# Designing a minibinder for ribosome-binding factor A

The target is ribosome-binding factor A from Blochmanniella floridana, a bacterial protein that helps the small ribosomal subunit mature. The binding site spans its C-terminal helix, a helix nearer the N-terminus, and neighboring strands and loops.

Target sequence: MYTKRINRLQRISQEIQRKVAIIIHHKVHDPRVGLPTISGVQVSRDLKNAKIFITFLDKNNIEEINFSILILQKASGFIRFLLANSMNLRTVPVLLFKYDYSLKEGIKICKLISQLK

Starting binder, 69 residues: QEEEEIKERLIPLLLNFVIRYINQFINLPEYDESYGPNDPPISERTRKIFAEYVKIIIKMVKALWKLLQ

The predicted pose of the binder on its target:
Amino acid sequence: MYTKRINRLQRISQEIQRKVAIIIHHKVHDPRVGLPTISGVQVSRDLKNAKIFITFLDKNNIEEINFSILILQKASGFIRFLLANSMNLRTVPVLLFKYDYSLKEGIKICKLISQLK
Amino acid sequence: QEEEEIKERLIPLLLNFVIRYINQFINLPEYDESYGPNDPPISERTRKIFAEYVKIIIKMVKALWKLLQ
Repeated sequence: MYTKRINRLQRISQEIQRKVAIIIHHKVHDPRVGLPTISGVQVSRDLKNAKIFITFLDKNNIEEINFSILILQKASGFIRFLLANSMNLRTVPVLLFKYDYSLKEGIKICKLISQLK
Repeated sequence: QEEEEIKERLIPLLLNFVIRYINQFINLPEYDESYGPNDPPISERTRKIFAEYVKIIIKMVKALWKLLQ
């Protein structure tokens, strides 16, 4: 049933989003990660790959952002291991962390508006 | 007026961002049941994230109010 599979993928994506956020907040202790939040998760149909879209509430500099993404990506095996212990999946997807540029545009818009009279 | 045309374009964009940030804020995890019952329910990173969301949402609401004048 393809409707059942689509709903399952959505539930898996939501579960990954919640659990990865908890893992990052509690178990990834590198202070250079800053204040990451997950804006979305895209899981492949075969459940082998998951794209984790990240925003950083405390960062505006692209070099800092890229460095923090690199740190998260280097920790992805550790994060995946912890995720596997908490999920009912035979194989947990490989995690790819990507920066979500779309939310930064809202902050830019706020800056421009604050400068208007 | 060019300023009013810009405001008309920015209002729906900013409103969309306000809604997205509020949705992210209300869906932040409260605690980590996967890592044992003795762990703190909210990490220091999570508390700082809550505070930053509040700051950003307030800025966005203030900016939206400025556009609506």

The binder uses two helices joined by a loop. Helix 1 and the end of helix 2 lie along the target's C-terminal helix, from S102 to I113. The earlier part of helix 2 covers target H25, L35, T37 and L57.

All structures and binding effects here are model predictions, and experiments might show something different. Each design is made from, and compared with, the baseline: the best design so far.

## Design 1: I42L

The loop change I42L is predicted to be neutral. Isoleucine has no stable contact with the target, and leucine only grazes target H26. Exchanging these similar side chains apparently adds too little to matter, and the starting binder remains the baseline.

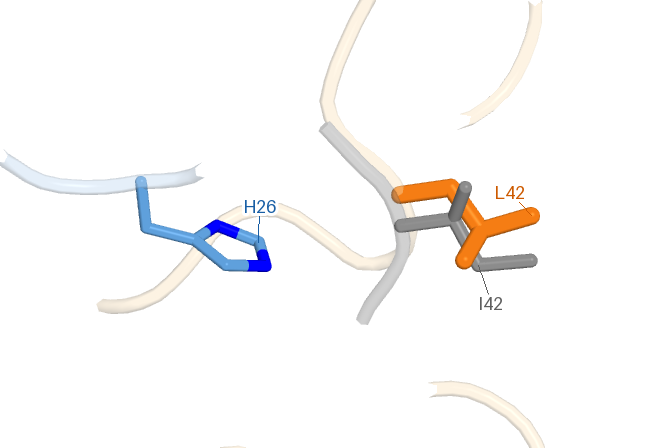
I42L beside target H26, with the old side chain in gray, the new one in orange and the target in blue. Throughout, dashed lines are the polar contacts of just the one model drawn; the discussion ignores those that don't recur across predictions.

## Design 2: Q24H and E52I

Combining Q24H in helix 1 with E52I in helix 2 leaves predicted affinity about level. Histidine keeps glutamine's contact with target S39, reaches target L103 and hydrogen-bonds to the backbone of target I38. Isoleucine rests against target L57, as glutamate does. The added contacts bring no net benefit, and neither change is kept.

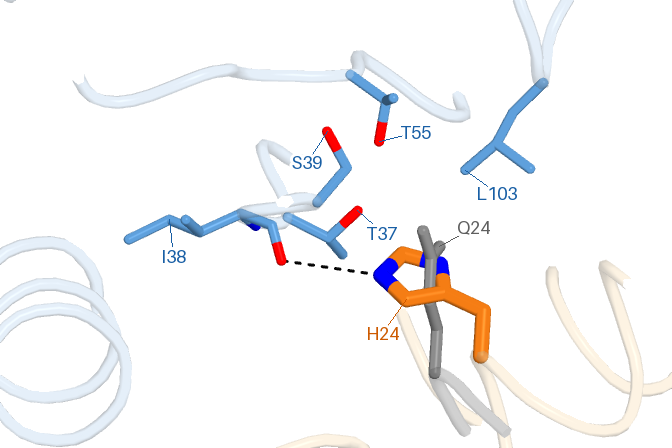
Q24H near target I38, S39 and L103.

## Design 3: Y35F

Y35F, which removes a hydroxyl from the binder's loop, matches the baseline in silico. Tyrosine has no consistent partner here, whereas phenylalanine leans on target I22. That hydrophobic contact seems to count for little, so tyrosine stays.

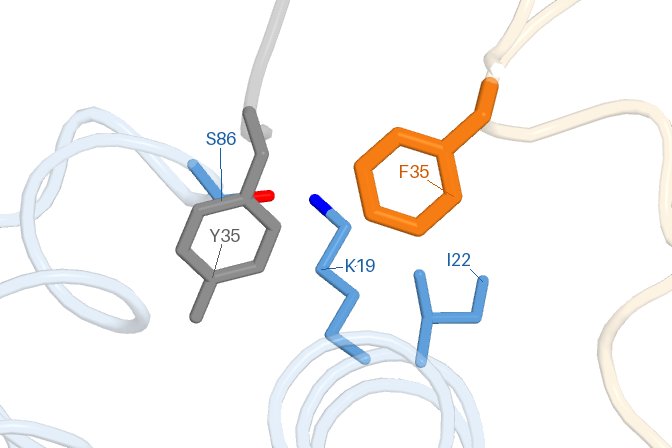
Y35F near target K19, I22 and S86, with the old binder superimposed on the new pose.

## Design 4: R20W and S43G

With R20W in helix 1 and S43G at the start of helix 2, predicted affinity falls. In the baseline, arginine hydrogen-bonds to target S102 and serine to the backbone of target H25. The variant cannot be placed reliably, so its contacts are unknown. Lost hydrogen bonds, tryptophan's bulk or glycine's flexibility could each contribute.

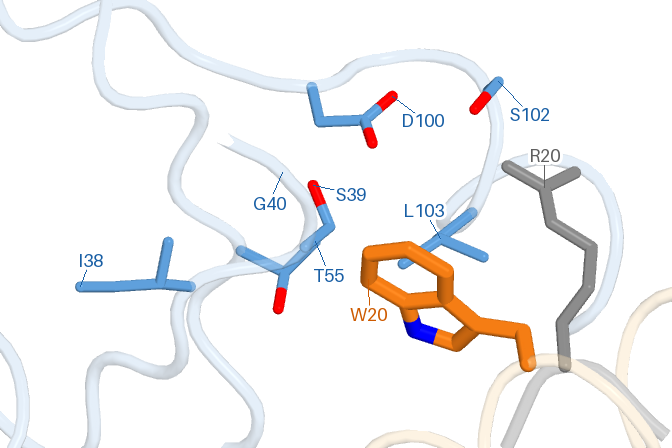
R20W near target S39, D100, S102 and L103, with the variant superimposed on the earlier design's pose.

## Design 5: I56A

I56A in helix 2 is predicted to be deleterious. Isoleucine only brushes target L57, yet the alanine variant has no dependable placement. So light a contact does not explain the loss; the larger side chain may fill space that supports the surrounding interface.

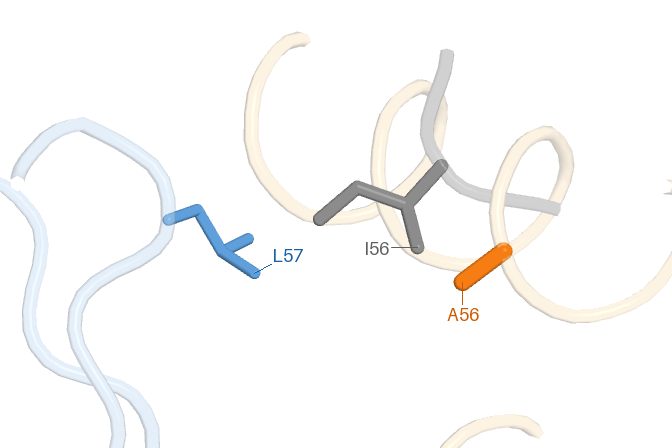
I56A next to target L57.

## Design 6: F17W and K59Q

F17W in helix 1 and K59Q in helix 2 together make little predicted difference. Phenylalanine lies across target S102, L103, E105, G106 and I109, and tryptophan covers all but the last, suggesting room for a larger ring. Lysine and glutamine alike only skim target C110. Neither change is retained.

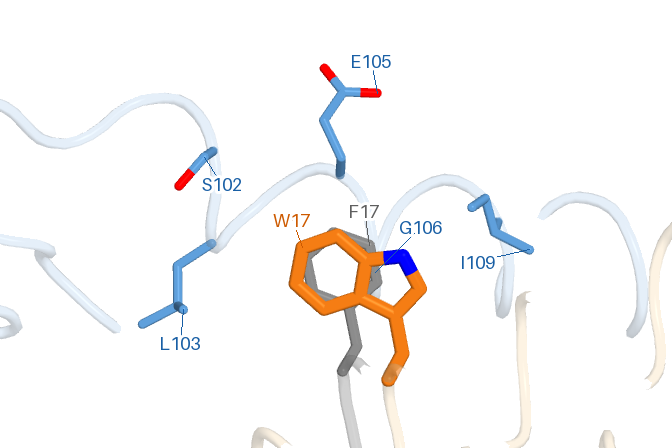
F17W among target S102, L103, E105, G106 and I109.

## Design 7: L13I

Predicted affinity holds steady with L13I in helix 1. Leucine sits against target I109, which isoleucine scarcely reaches. Close packing at this spot appears dispensable, and the baseline is unchanged.

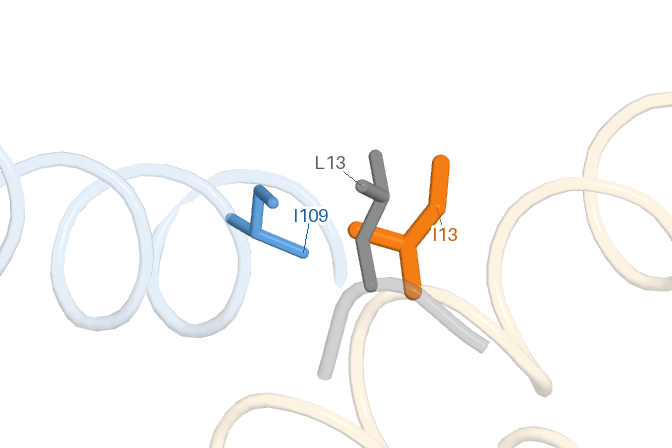
L13I beside target I109.

## Design 8: F17W and K66L

Pairing F17W with K66L, near the end of helix 2, is neutral in silico. Here tryptophan keeps all of phenylalanine's partners. Leucine gives up lysine's hydrogen bonds to the backbone of target I113, S114 and L116, and just grazes target K117. Those bonds may be worth little, or may be offset by gains such as a hydrogen bond from binder E33 to target H26. The pair is not kept.

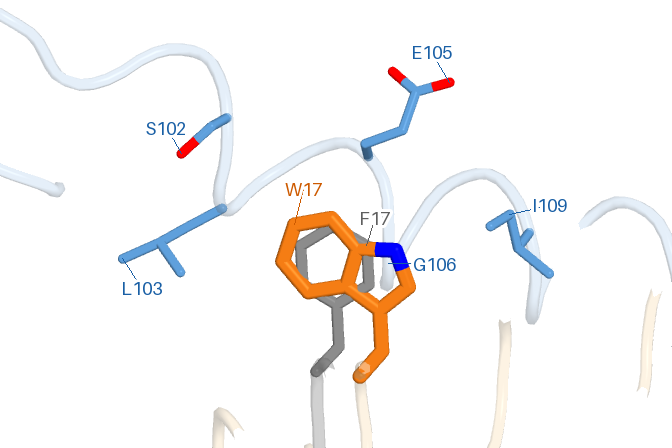
F17W with target S102, L103, E105, G106 and I109.

## Design 9: M60F

M60F in helix 2 gives a predicted gain and becomes the baseline. Both side chains contact target G106 and C110. Glycine leaves a shallow hollow on a helix surface, which a rigid ring plausibly fills better than methionine does. Shifts elsewhere may also help: binder E3 and K7 reach target L116, and binder D32 forms a salt bridge with target R18.

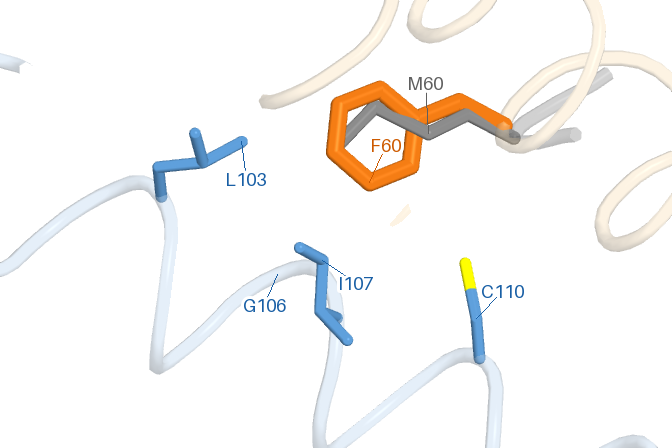
M60F facing target L103, G106, I107 and C110.

## Design 10: E3K and Y53R

E3K in helix 1 with Y53R in helix 2 produces a large predicted loss. In the baseline, glutamate touches target L116 and hydrogen-bonds to the backbone of target K117, while tyrosine covers target T37 and L57. The variant's placement is uncertain. Both changes add positive charge, but this design cannot separate their effects.

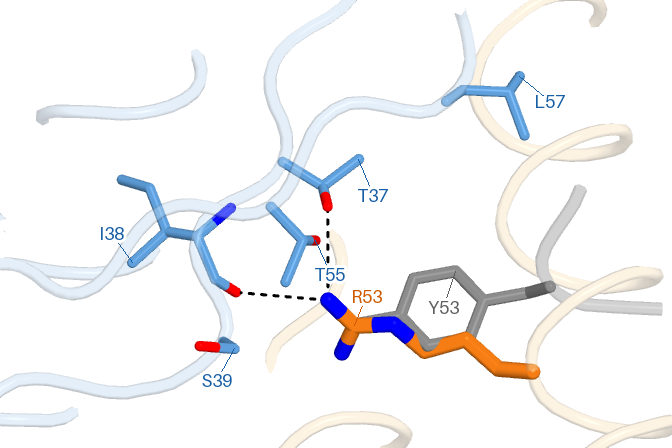
Y53R near target T37, T55 and L57.

## Design 11: I56A

On the baseline carrying M60F, I56A makes predicted affinity fall sharply. Isoleucine now contacts target L57 and L103, and the alanine variant again has no reliable binding geometry. A methyl group is probably too short to bridge these leucines.

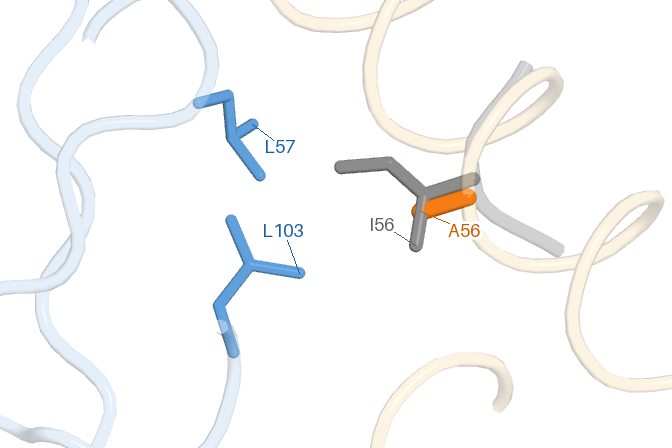
I56A with target L57 and L103.

## Design 12: I42R

The loop change I42R outperforms the baseline in silico and is carried forward. Isoleucine makes only glancing contact with target H26, whereas arginine lies against target H25 and hydrogen-bonds to its backbone. Since leucine is neutral here, reach and hydrogen bonding seem the useful features. Nearby contacts also rearrange: binder Y31 meets target A21 and H25, while binder S43 loses its bond to target H25.

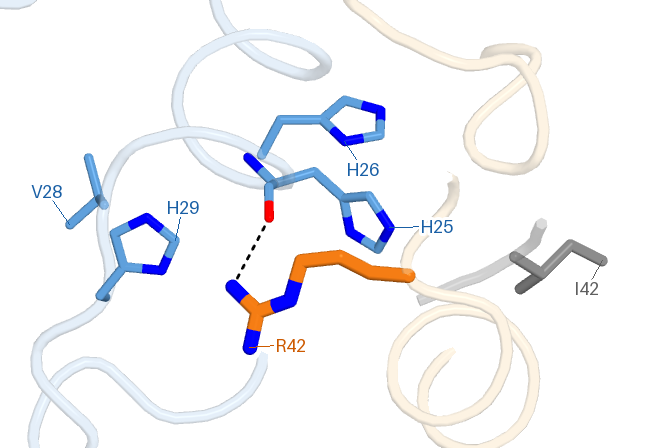
I42R near target H25, H26, V28 and H29, with the old binder superimposed on the new pose.

## Design 13: Y53R

Y53R alone is predicted to be strongly deleterious. In this baseline, tyrosine hydrogen-bonds to target T37 and rests on both that residue and target L57; with arginine, no trustworthy complex emerges. A flexible, charged side chain probably suits this partly hydrophobic patch poorly. A large loss evidently does not require E3K.

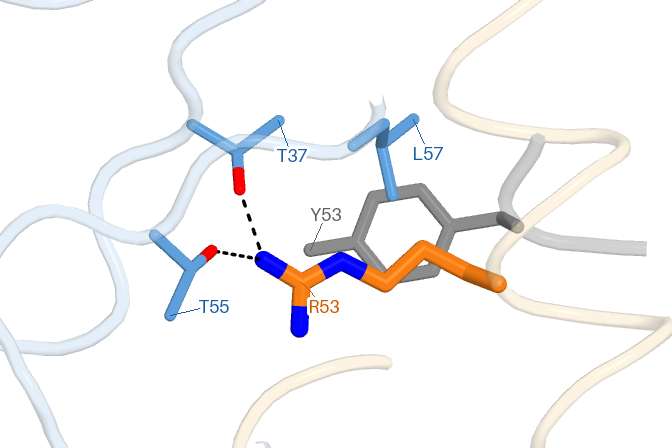
Y53R beside target T37, T55 and L57.

## Design 14: Y53W

Y53W keeps an aromatic ring at the same position and underperforms by a wide margin in silico. Tryptophan still touches target T37 and L57 but lacks tyrosine's hydrogen bond, and contacts shift elsewhere along the binder. Taken with Y53R, this suggests that the site depends on tyrosine's particular size and shape, and perhaps its hydroxyl.

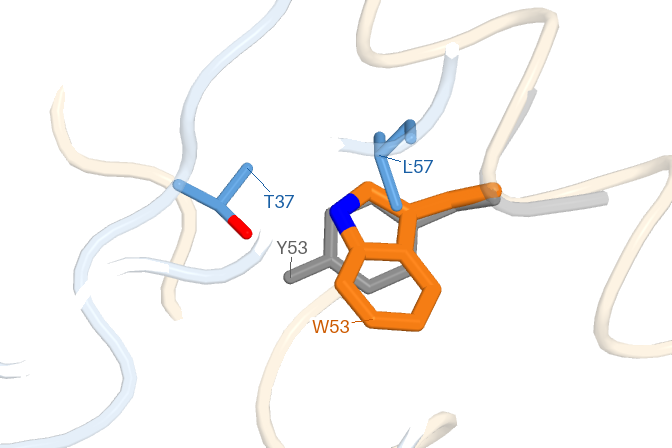
Y53W against target T37 and L57.

## Design 15: F17Y and I49M

With F17Y in helix 1 and I49M in helix 2, predicted affinity rises, and both enter the baseline. Tyrosine keeps the ring against target S102 and G106 and adds hydrogen bonds to their backbone, though it loses contact with target E105 and I109. Methionine meets target L35 and L57, as isoleucine does. The new bonds are a plausible explanation, but so is a better fit by flexible methionine, and neither change is tested alone.

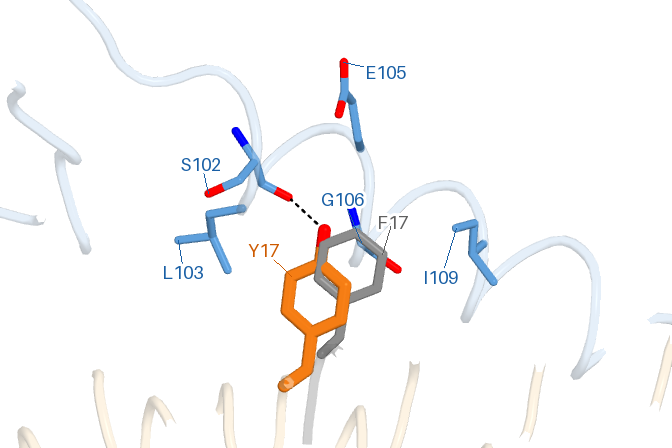
F17Y among target S102, L103, E105, G106 and I109.

## Design 16: Y53R

Applied to the updated baseline, Y53R again brings a large predicted loss. Tyrosine's only steady partner is now target L57, yet arginine still leaves the binding arrangement unresolved. Losing the hydrogen bond to target T37 is therefore unlikely to be the whole story, and the fit of the ring probably matters.

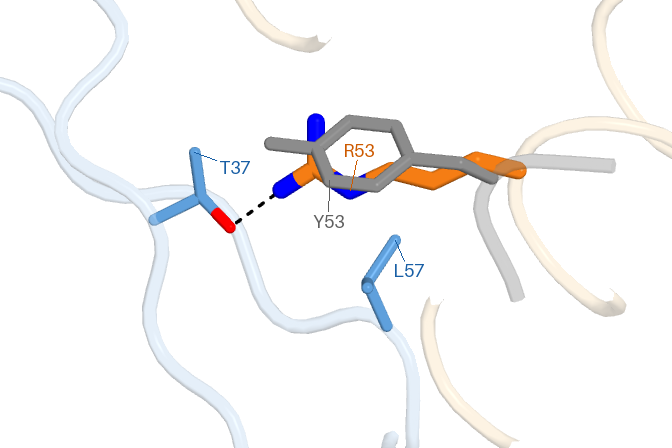
Y53R with target T37 and L57.

## Design 17: M49W

M49W in helix 2 underperforms in silico. Tryptophan retains methionine's contacts with target L35 and L57 and also reaches target H25. Meanwhile, binder R42 loses its bond to the backbone of target H25, binder D39 its salt bridge with target K27, and binder Y35 its contact with target I23. The bulky ring may displace the loop in a way that isoleucine and methionine do not.

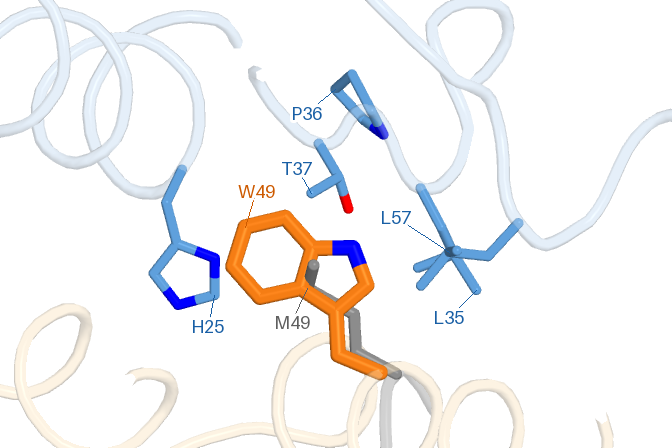
M49W near target H25, L35, P36, T37 and L57.

## Design 18: E30L

E30L, at the end of helix 1, has little effect on predicted affinity. Glutamate forms a salt bridge with target R18, while leucine finds no lasting partner. The bridge seems to contribute little, as is common for charge pairs open to water. The change is not adopted.

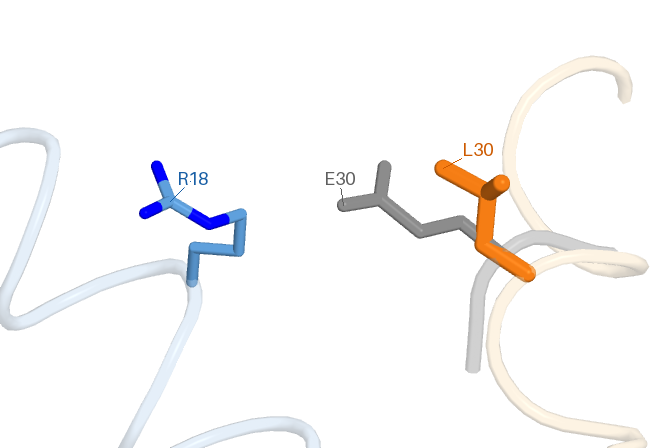
E30L beside target R18.

## Design 19: Y17S

With Y17S in helix 1, predicted affinity falls steeply. Tyrosine lies over target S102 and G106 and bonds to their backbone; the serine variant cannot be positioned with confidence. Serine retains a hydroxyl but has neither the reach nor the flat surface. Since phenylalanine and tryptophan are both tolerated, the aromatic ring looks like the main requirement.

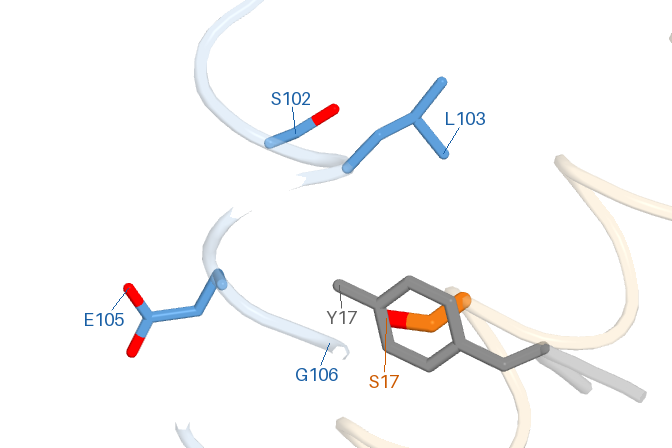
Y17S near target S102, L103, E105 and G106.

## The resulting binder

The best overall is design 15, which carries F17Y, I42R, I49M and M60F. It far outperforms the starting binder in silico, and its interface is predicted with confidence.

Final sequence: QEEEEIKERLIPLLLNYVIRYINQFINLPEYDESYGPNDPPRSERTRKMFAEYVKIIIKFVKALWKLLQ

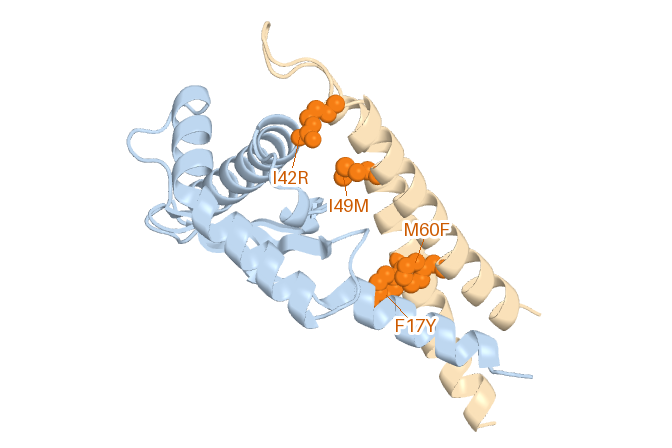
The final complex, with the target in pale blue, the binder in pale orange and the side chains that differ from the start as orange spheres.

## What this target wants from a binder

Along the target's C-terminal helix, the predictions favor aromatic rings around target G106. Binder position 60 prefers phenylalanine to methionine. Binder position 17 accepts all the aromatics tried, with tyrosine adding backbone hydrogen bonds, although its predicted gain is seen only together with I49M.

Around target L35, L57 and L103, they favor well-fitted, largely hydrophobic side chains on helix 2: tyrosine at 53, isoleucine at 56, and methionine or isoleucine at 49. In the binder's loop, they favor a long hydrogen-bond donor at 42, where the final design's arginine engages target H25 and H29.

The predictions argue against small residues at binder positions 17 and 56, arginine or tryptophan at 53, tryptophan at 49, and R20W combined with S43G. The changes tried at binder positions 13, 24, 30, 35, 52, 59 and 66, some only in pairs, make little computed difference, so a contact gained or lost is not enough by itself to forecast a change in affinity.